# Fitting a helical minibinder to a sigma-70 region 2 domain

The site posed a problem of mixed chemistry: nonpolar side chains, which favor burial, lay beside arginines and exposed backbone, which need water or polar partners. The target was an RNA polymerase sigma-70 region 2 domain-containing protein from Streptomyces, possibly a single domain of it. All structures and binding effects described here were inferred by computation, and none was observed experimentally.

Target sequence: MKSTDTPARRPGSLDDLLVKVGRGDRDAFGQLYDRITPLLLSRRQVGGATPDEAADQVRAGLVRLWRDAPGYPPGSGAMAWIWHHSHP

Starting binder, 91 residues: SDEVEDILEFMLKILSRLRLRIRRLEREARRRGRRGRRALEELKRKYAAIAEDFKEMVREMEEAARRAGRESERTRRLIEEVKRRIDELQR

Computed backbone of the complex, before any changes:
């Protein structure tokens, strides 16, 4: 399957990665994870979590993100969608 | 209110903390010579990767807002401030 059937979509963008995650692409999920985890960890720690609690909460939020990603509307705003759907 | 504004405000908090750590280590590097400079360069490399990820996230949020035809003045100001803080961190 060609991932480039969408001419305006940039390869490797957050939108592109999130669309691929919704299709079950585990490499895309790993790449997304690497890019967003510093922000998500900080979100938990500012909310009072210890480093260990923050890591657990981020993992739980990423499980939810994985489950919800098939419903992501391509091009609709990946960061806002991720922020909403990565909450544990 | 808006998820985008929440993200941008949170990025500002993170960037401020990272810059304070850089400034602290710069002062220590002046006292410690080669060992201090090595520690500073390692920290700068870590923070440069975070800064590049934040740049990409901001670019995506700008593009999404433009496509939606929704660019509040507050969001525009937050984006500009985040970009300034990223540039400061990478100097």

In the starting model, binder helix 1 laid Ile7, Phe10 and Ile14 across a target surface that included Leu39, Ser42, Met79 and Trp83. On binder helix 2, Met57 and Met61 met the target's Met79, Glu56 paired with its Arg10, and Glu60 hydrogen-bonded to the backbone of its Ala78 and Met79. Each round made substitutions in the incumbent, the best binder so far, and was judged against it.

## Round 1: A49K

A49K was predicted to boost binding, and the variant became the incumbent. On binder helix 2, Ala49 had made no steady contact, whereas the longer lysine just reached the target's Asp34. The binder's Glu60 also gained packing against target Leu14. Attraction between opposite charges may have helped, although no salt bridge appeared.

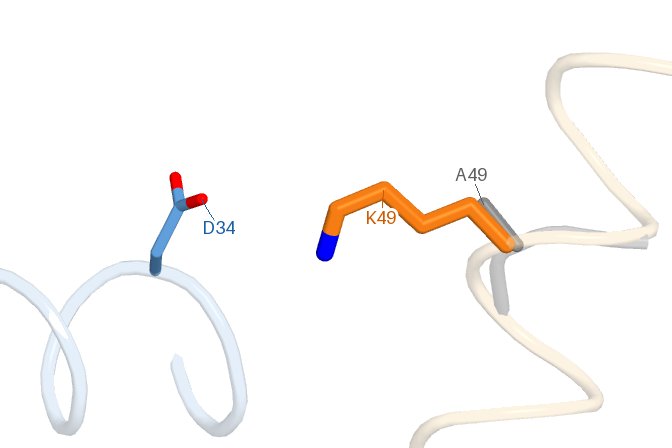
A49K beside target Asp34, with the old side chain in gray, the new one in orange and target residues in blue. The close-ups each come from a single predicted structure, whose polar contacts are dashed; the description keeps to bonds found in a majority of the models.

## Round 2: K49N

K49N was expected to give a far weaker binder, so Lys49 stayed. The short, neutral asparagine lost the light touch on target Asp34. Farther off, binder Glu3 exchanged packing on target Ala80 and Trp83 for His84. Losing the charge may have mattered, as may asparagine's poor helix propensity, a drawback that neither alanine nor lysine has.

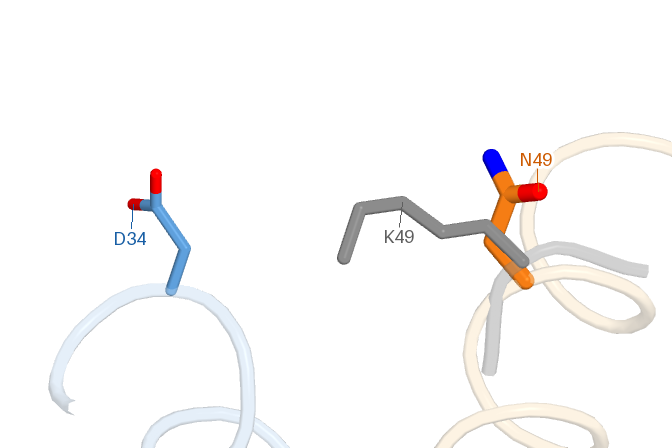
K49N near target Asp34.

## Round 3: D6Y/F10K/M11P/E60R

D6Y/F10K/M11P/E60R was predicted to be severely damaging and was discarded. The variant could not be placed reliably on the target. In the incumbent, binder Asp6 and Met11 had only grazed the target, but Phe10 had covered target Ser42, Arg43, Val46 and Trp83, and Glu60 had bound the target backbone. Proline could have disrupted helix 1, and arginine cannot accept hydrogen bonds as a carboxylate does, but no single cause was isolated.

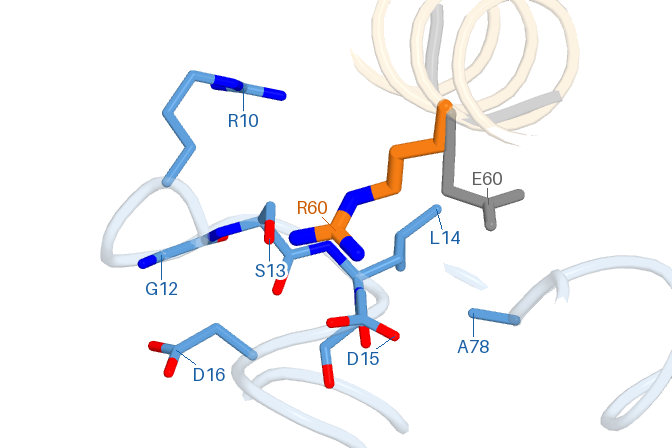
E60R overlaid on the incumbent's pose, near target Arg10, Leu14, Asp15 and Ala78.

## Round 4: D53W

With D53W, the binder was predicted to bind much worse, and the substitution was dropped. Tryptophan packed against target Arg35, as aspartate had from the same spot on helix 2, but binder Glu56 lost its salt bridge to target Arg10. A bulky, neutral ring was probably a poor exchange for an acid next to arginine.

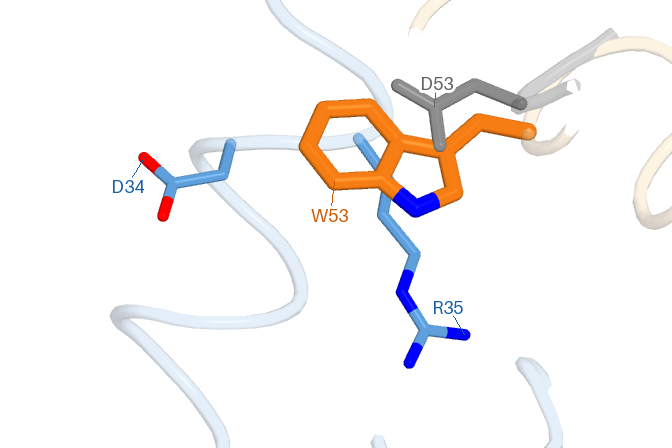
D53W with target Asp34 and Arg35.

## Round 5: K13I/I50V

K13I/I50V was inferior by the score and was not kept. Binder position 13, on helix 1, had no steady contact before or after. On helix 2, Ile50 had packed on target Pro38, which the smaller valine only brushed. Binder Glu56 also switched its salt bridge from target Arg10 to Arg35. The loss could not be assigned to either substitution alone.

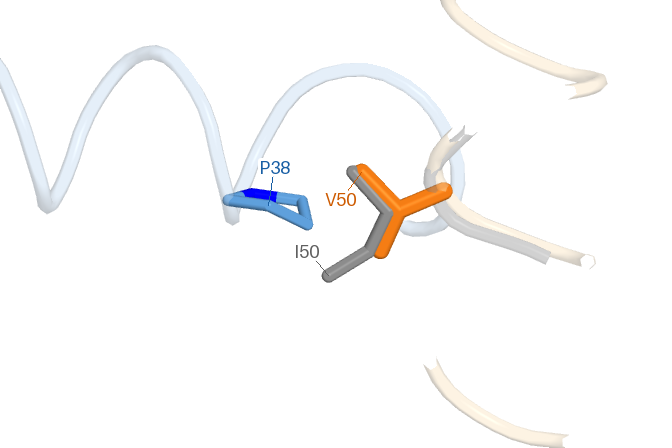
I50V beside target Pro38.

## Round 6: R17M/M61Y

R17M/M61Y was predicted to diminish binding sharply, leaving the incumbent in place. No dependable model of the complex emerged. Binder Arg17 had been in marginal contact with target Val46, while Met61 had rested on target Met79. A rigid tyrosine ring may have fitted badly where flexible methionine had lain, though the pair could not separate the two effects.

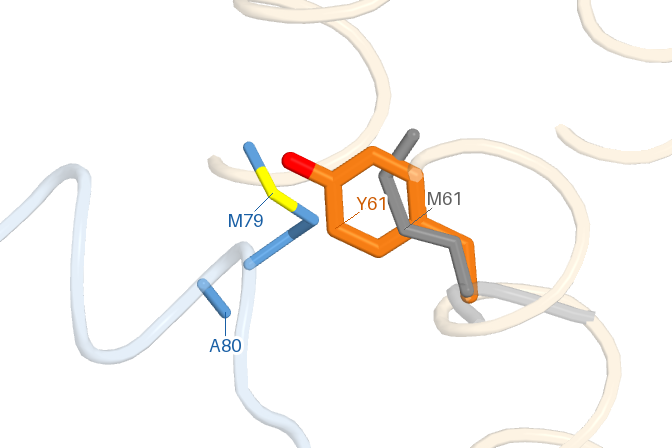
M61Y superimposed on the incumbent's pose, with target Met79 and Ala80.

## Round 7: I14T/M57D/R59E/E60W

I14T/M57D/R59E/E60W was expected to be a much weaker binder and was set aside. Its position on the target was uncertain. Binder Ile14 had packed on target Leu39 and Ser42, and Met57 on target Leu14, Ile36 and Met79. Both became polar, while tryptophan removed the backbone-binding carboxylate at binder position 60. Those changes plausibly outweighed any relief of repulsion between binder Arg59 and target Arg10.

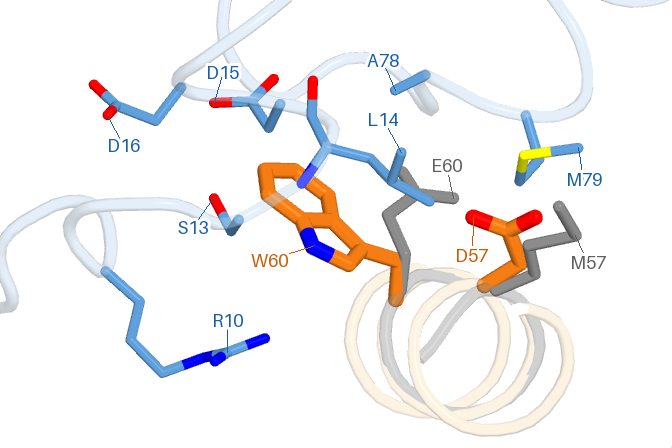
E60W and M57D laid onto the incumbent's pose, near target Arg10, Leu14, Ala78 and Met79.

## Round 8: L18Q

The L18Q variant was predicted to bind worse, so leucine was retained. Neither side chain at this helix 1 position touched the target steadily, and the contacts offered no explanation. Leucine may have supported the binder's own helix packing better than polar glutamine.

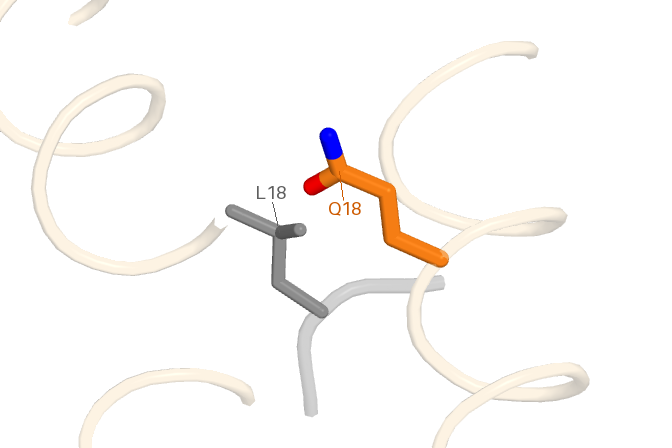
L18Q, with no target residue close enough to be drawn.

## Round 9: R17F/K44R/D53E/E60D

R17F/K44R/D53E/E60D was predicted to be advantageous, and all four substitutions entered the incumbent. On binder helix 2, Glu53 kept the packing on target Arg35 and added a salt bridge, presumably through its longer reach. The shorter Asp60 preserved the hydrogen bonds to the backbone of target Ala78 and Met79, while giving up packing on Gly77 and Met79.

Binder Phe17 lost arginine's faint contact with target Val46, and position 44 remained out of contact. Elsewhere, binder Glu3 gained packing on target His84 and Arg59 on target Arg10, while Ile14 left target Ser42. The two acids were the likeliest contributors, but this round isolated neither.

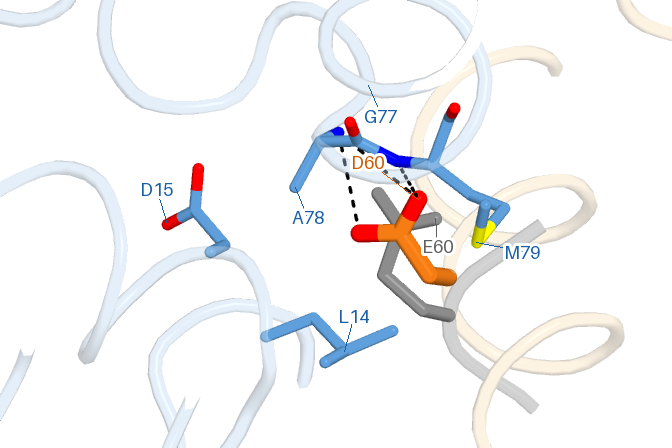
E60D among target Leu14, Asp15, Gly77, Ala78 and Met79.

## Round 10: V4I/R85L

V4I/R85L was far inferior by the score and went no further. On binder helix 1, isoleucine skimmed target Ala80 just as valine had, and position 85 on helix 3 made no steady contact either way. Yet binder Glu53 lost its salt bridge to target Arg35, Glu3 its packing on target Trp83, and Arg67 its packing on target Gly75. These indirect losses suggested a change in how the binder sat.

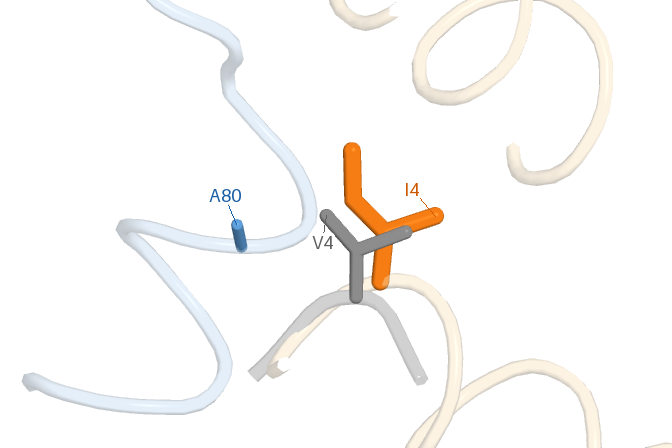
V4I next to target Ala80.

## Round 11: R34L/I50V

R34L/I50V was predicted to be tolerated, with about the same binding, and the incumbent stood. Neither helix 2 position had a steady target contact before or after. Binder Ile50 no longer packed on target Pro38 in this incumbent, which may explain why shortening it seemed harmless here, unlike in the round 5 pair.

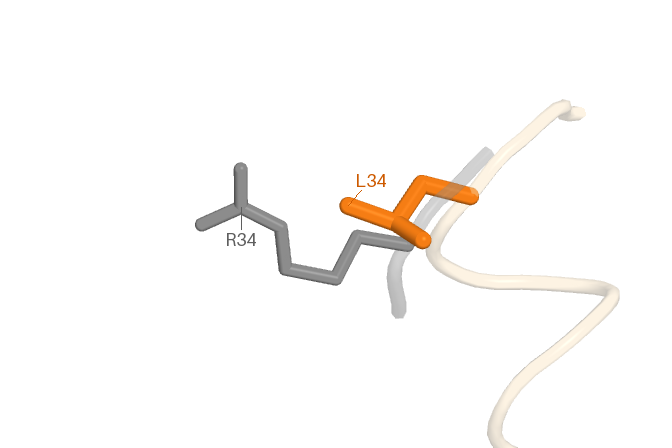
R34L, with no target residue near enough to appear.

## Round 12: I7Y/F10E

A steep fall in binding was predicted for I7Y/F10E, which was rejected. The modelling found no trustworthy pose. Binder Ile7 had packed on target Met79 and Trp83, and Phe10 had spanned target Leu39, Ser42, Arg43, Val46 and Trp83. Enlarging one nonpolar residue while charging the other, with nothing to replace the lost ring, probably spoiled this face of helix 1.

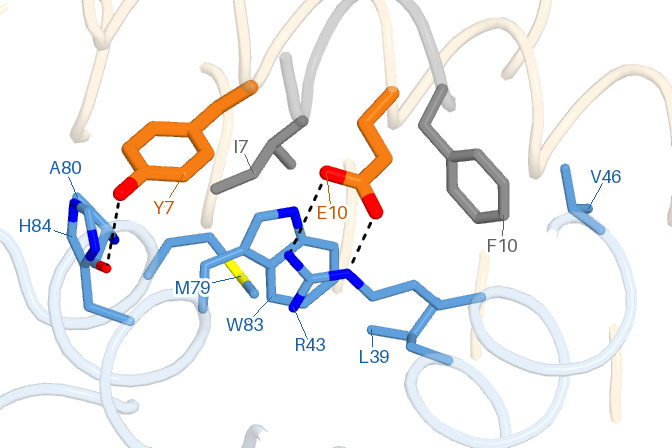
F10E and I7Y with target Leu39, Arg43, Val46, Met79 and Trp83.

## Round 13: F54M

F54M was predicted to diminish binding, and Phe54 remained on helix 2. Methionine still packed on target Leu39, but the contacts of binder helix 1 rearranged. Ile7 moved from target Met79 to Ala80, Ile14 gained target Leu39 and Ser42, Phe10 lost Leu39, and Glu3 lost target Trp83. The rigid ring may have braced the neighboring helix better than a flexible chain could.

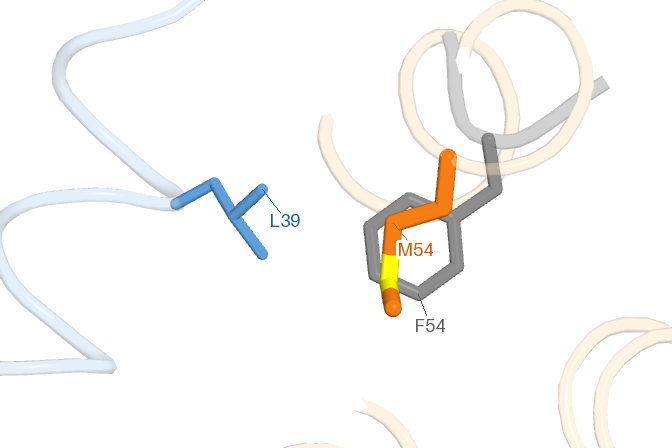
F54M against target Leu39.

## Round 14: E53M/E56Q

E53M/E56Q was expected to make a far weaker binder and was not adopted. No convincing bound arrangement was found. Binder Glu53 and Glu56 had formed salt bridges with target Arg35 and Arg10, respectively, and both replacements were neutral. Helix 2 thus appeared to need negative charge along this arginine-bearing edge, though the share of each acid was unresolved.

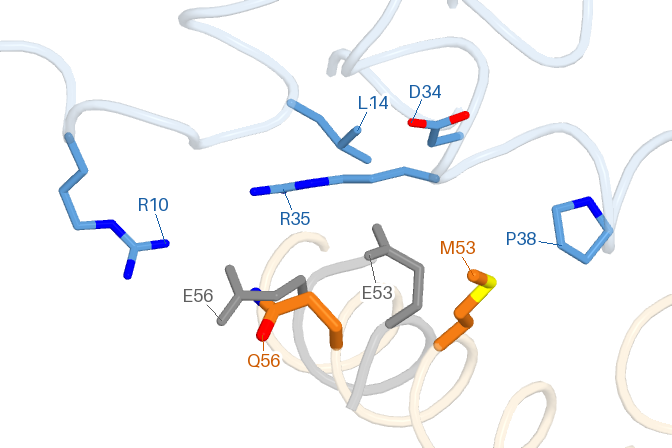
E53M and E56Q near target Arg10, Leu14, Arg35 and Pro38.

## Round 15: M61L

M61L was predicted to be strongly damaging, so methionine stayed. Leucine still packed on target Met79, and binder Ile7, Ile14 and Asp60 even gained contacts. However, binder Glu56 lost its salt bridge to target Arg10, while Glu3 and Arg67 lost packing on target Trp83 and Gly75. Taken with the tyrosine in round 6, this suggested that the spot suited a slender, unbranched side chain.

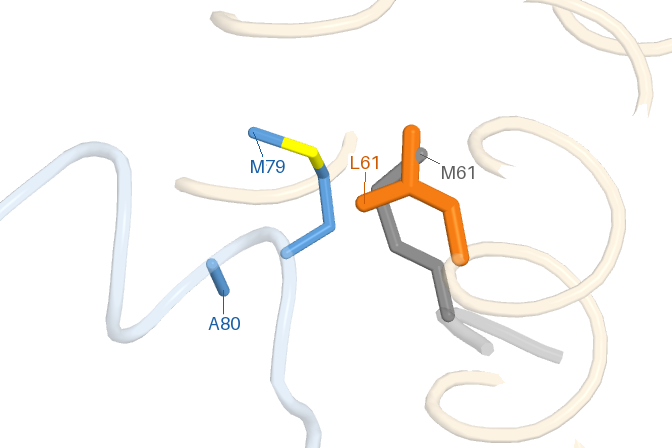
M61L beside target Met79 and Ala80.

## Round 16: D60E

The reversion D60E was predicted to bind far worse, and Asp60 was kept. Glutamate retained the hydrogen bonds to the backbone of target Ala78 and Met79, but traded packing on target Leu14 for Gly77. Binder Arg59 also lost packing on target Rg10's side of the site, where it had rested on that arginine. Glutamate had served in earlier incumbents, but in this background the shorter acid apparently seated helix 2 better.

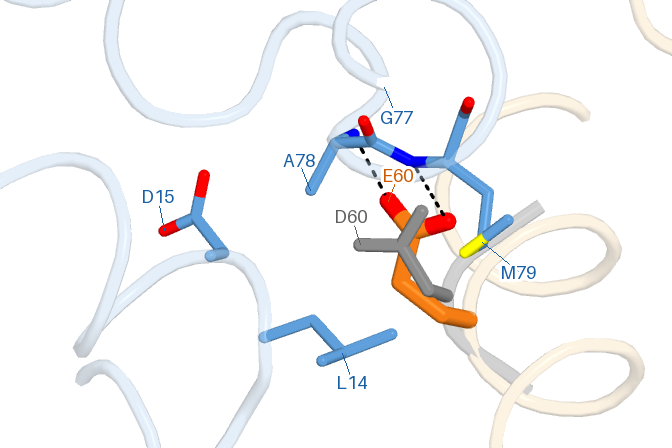
D60E with target Leu14, Gly77, Ala78 and Met79.

## Round 17: I7M/E63Y

I7M/E63Y scored as greatly inferior and was abandoned. The variant lacked a reliable pose. Binder Ile7 had lain against target Met79 and Trp83, and Glu63 on helix 2 had formed a salt bridge with target Arg10. Methionine kept the nonpolar character but changed the shape, and tyrosine removed the charge, so either could have been responsible.

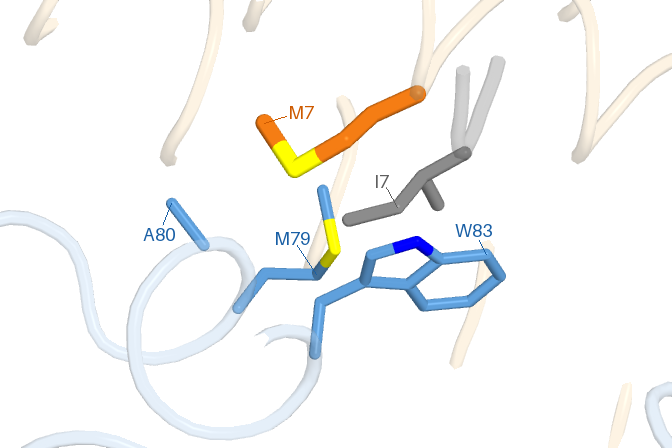
I7M placed by target Met79, Ala80 and Trp83.

## Round 18: E3L/I7L/E63M/R67E

E3L/I7L/E63M/R67E was predicted to diminish binding greatly, and the incumbent was unchanged. The binder could not be positioned with confidence. Its Glu3 had hydrogen-bonded to target His84, Glu63 had paired with target Arg10, and Arg67 had donated a hydrogen bond to the backbone of target Gly75. None of their replacements could play the same role, and leucine also reshaped the side chain facing target Met79 and Trp83. The effects probably compounded.

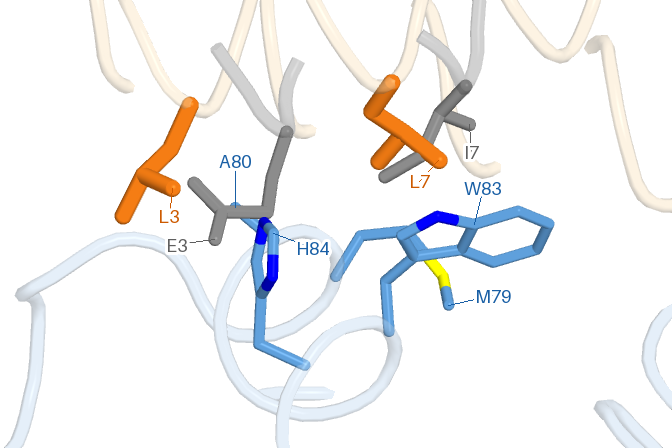
E3L and I7L near target Met79, Ala80, Trp83 and His84.

## Round 19: F10K/M11F

F10K/M11F was expected to be a stronger binder and became the incumbent. The pose shifted. Binder Lys10 kept only target Trp83 from phenylalanine's broad footprint, while Phe11 packed on target Leu39, Met79 and Trp83, where Met11 had made no steady contact. Binder Ile14 gained target Ser42 and Arg43, and Ile7 moved from target Met79 to Ala80. Binder Glu3 lost packing on target Trp83, and Glu63 its salt bridge to target Arg10.

In effect, the aromatic ring moved one position along helix 1 and turned toward the target's nonpolar cluster. F10K had also appeared in round 3, beside a proline, so its value probably depended on its companions.

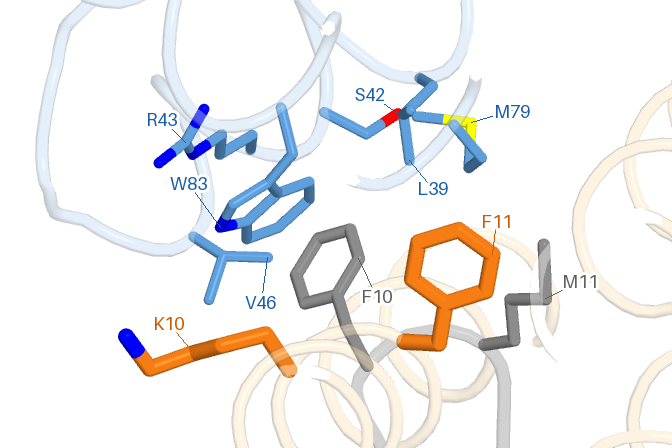
F10K and M11F with target Leu39, Ser42, Arg43, Val46, Met79 and Trp83.

## What the target wants from a binder

The round 19 design was the best overall. It carried F10K/M11F/R17F/K44R/A49K/D53E/E60D, had a confidently modelled interface, and was predicted to bind far better than the start.

Final binder: SDEVEDILEKFLKILSFLRLRIRRLEREARRRGRRGRRALEELRRKYAKIAEEFKEMVRDMEEAARRAGRESERTRRLIEEVKRRIDELQR

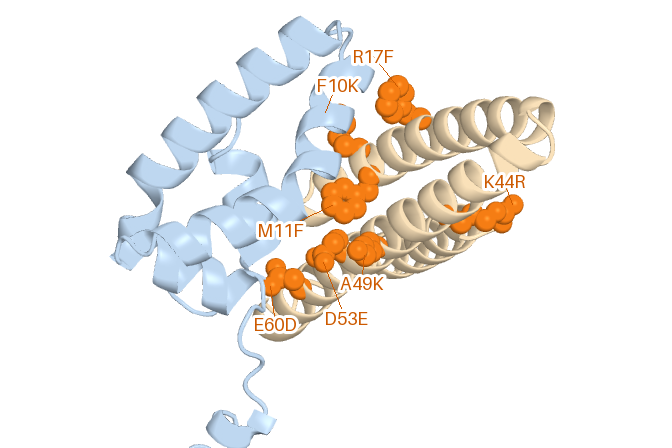
The final complex, with the target in pale blue, the binder in pale orange and side chains that differ from the start as orange spheres.

The predictions favored a nonpolar center over target Leu39, Met79 and Trp83. The binder supplied it through Ile7, Phe11 and Ile14 on helix 1 and Phe54, Met57 and Met61 on helix 2. Shape counted, since phenylalanine was preferred to methionine at binder position 54, and methionine to leucine at 61. In the final pose, binder Phe17 and Leu18 extended the packing to target Ser42, with Phe17 also covering Gln45 and Val46.

Around that center, the predictions favored acids of suitable reach: binder Asp60 at the backbone of target Ala78 and Met79, Glu53 at target Arg35, and Glu3 at target His84. Aspartate at 60 had the firmest support because it was tested alone against glutamate. Lysine was favored at binder position 49 despite its slight contact.

The models argued against neutralizing the acidic edge of binder helix 2, putting bulky rings at positions 53, 60 or 61, making the center polar, placing proline within helix 1, or removing its central aromatic ring without a replacement. Several of these warnings rested on combined substitutions and were less certain than those from single ones.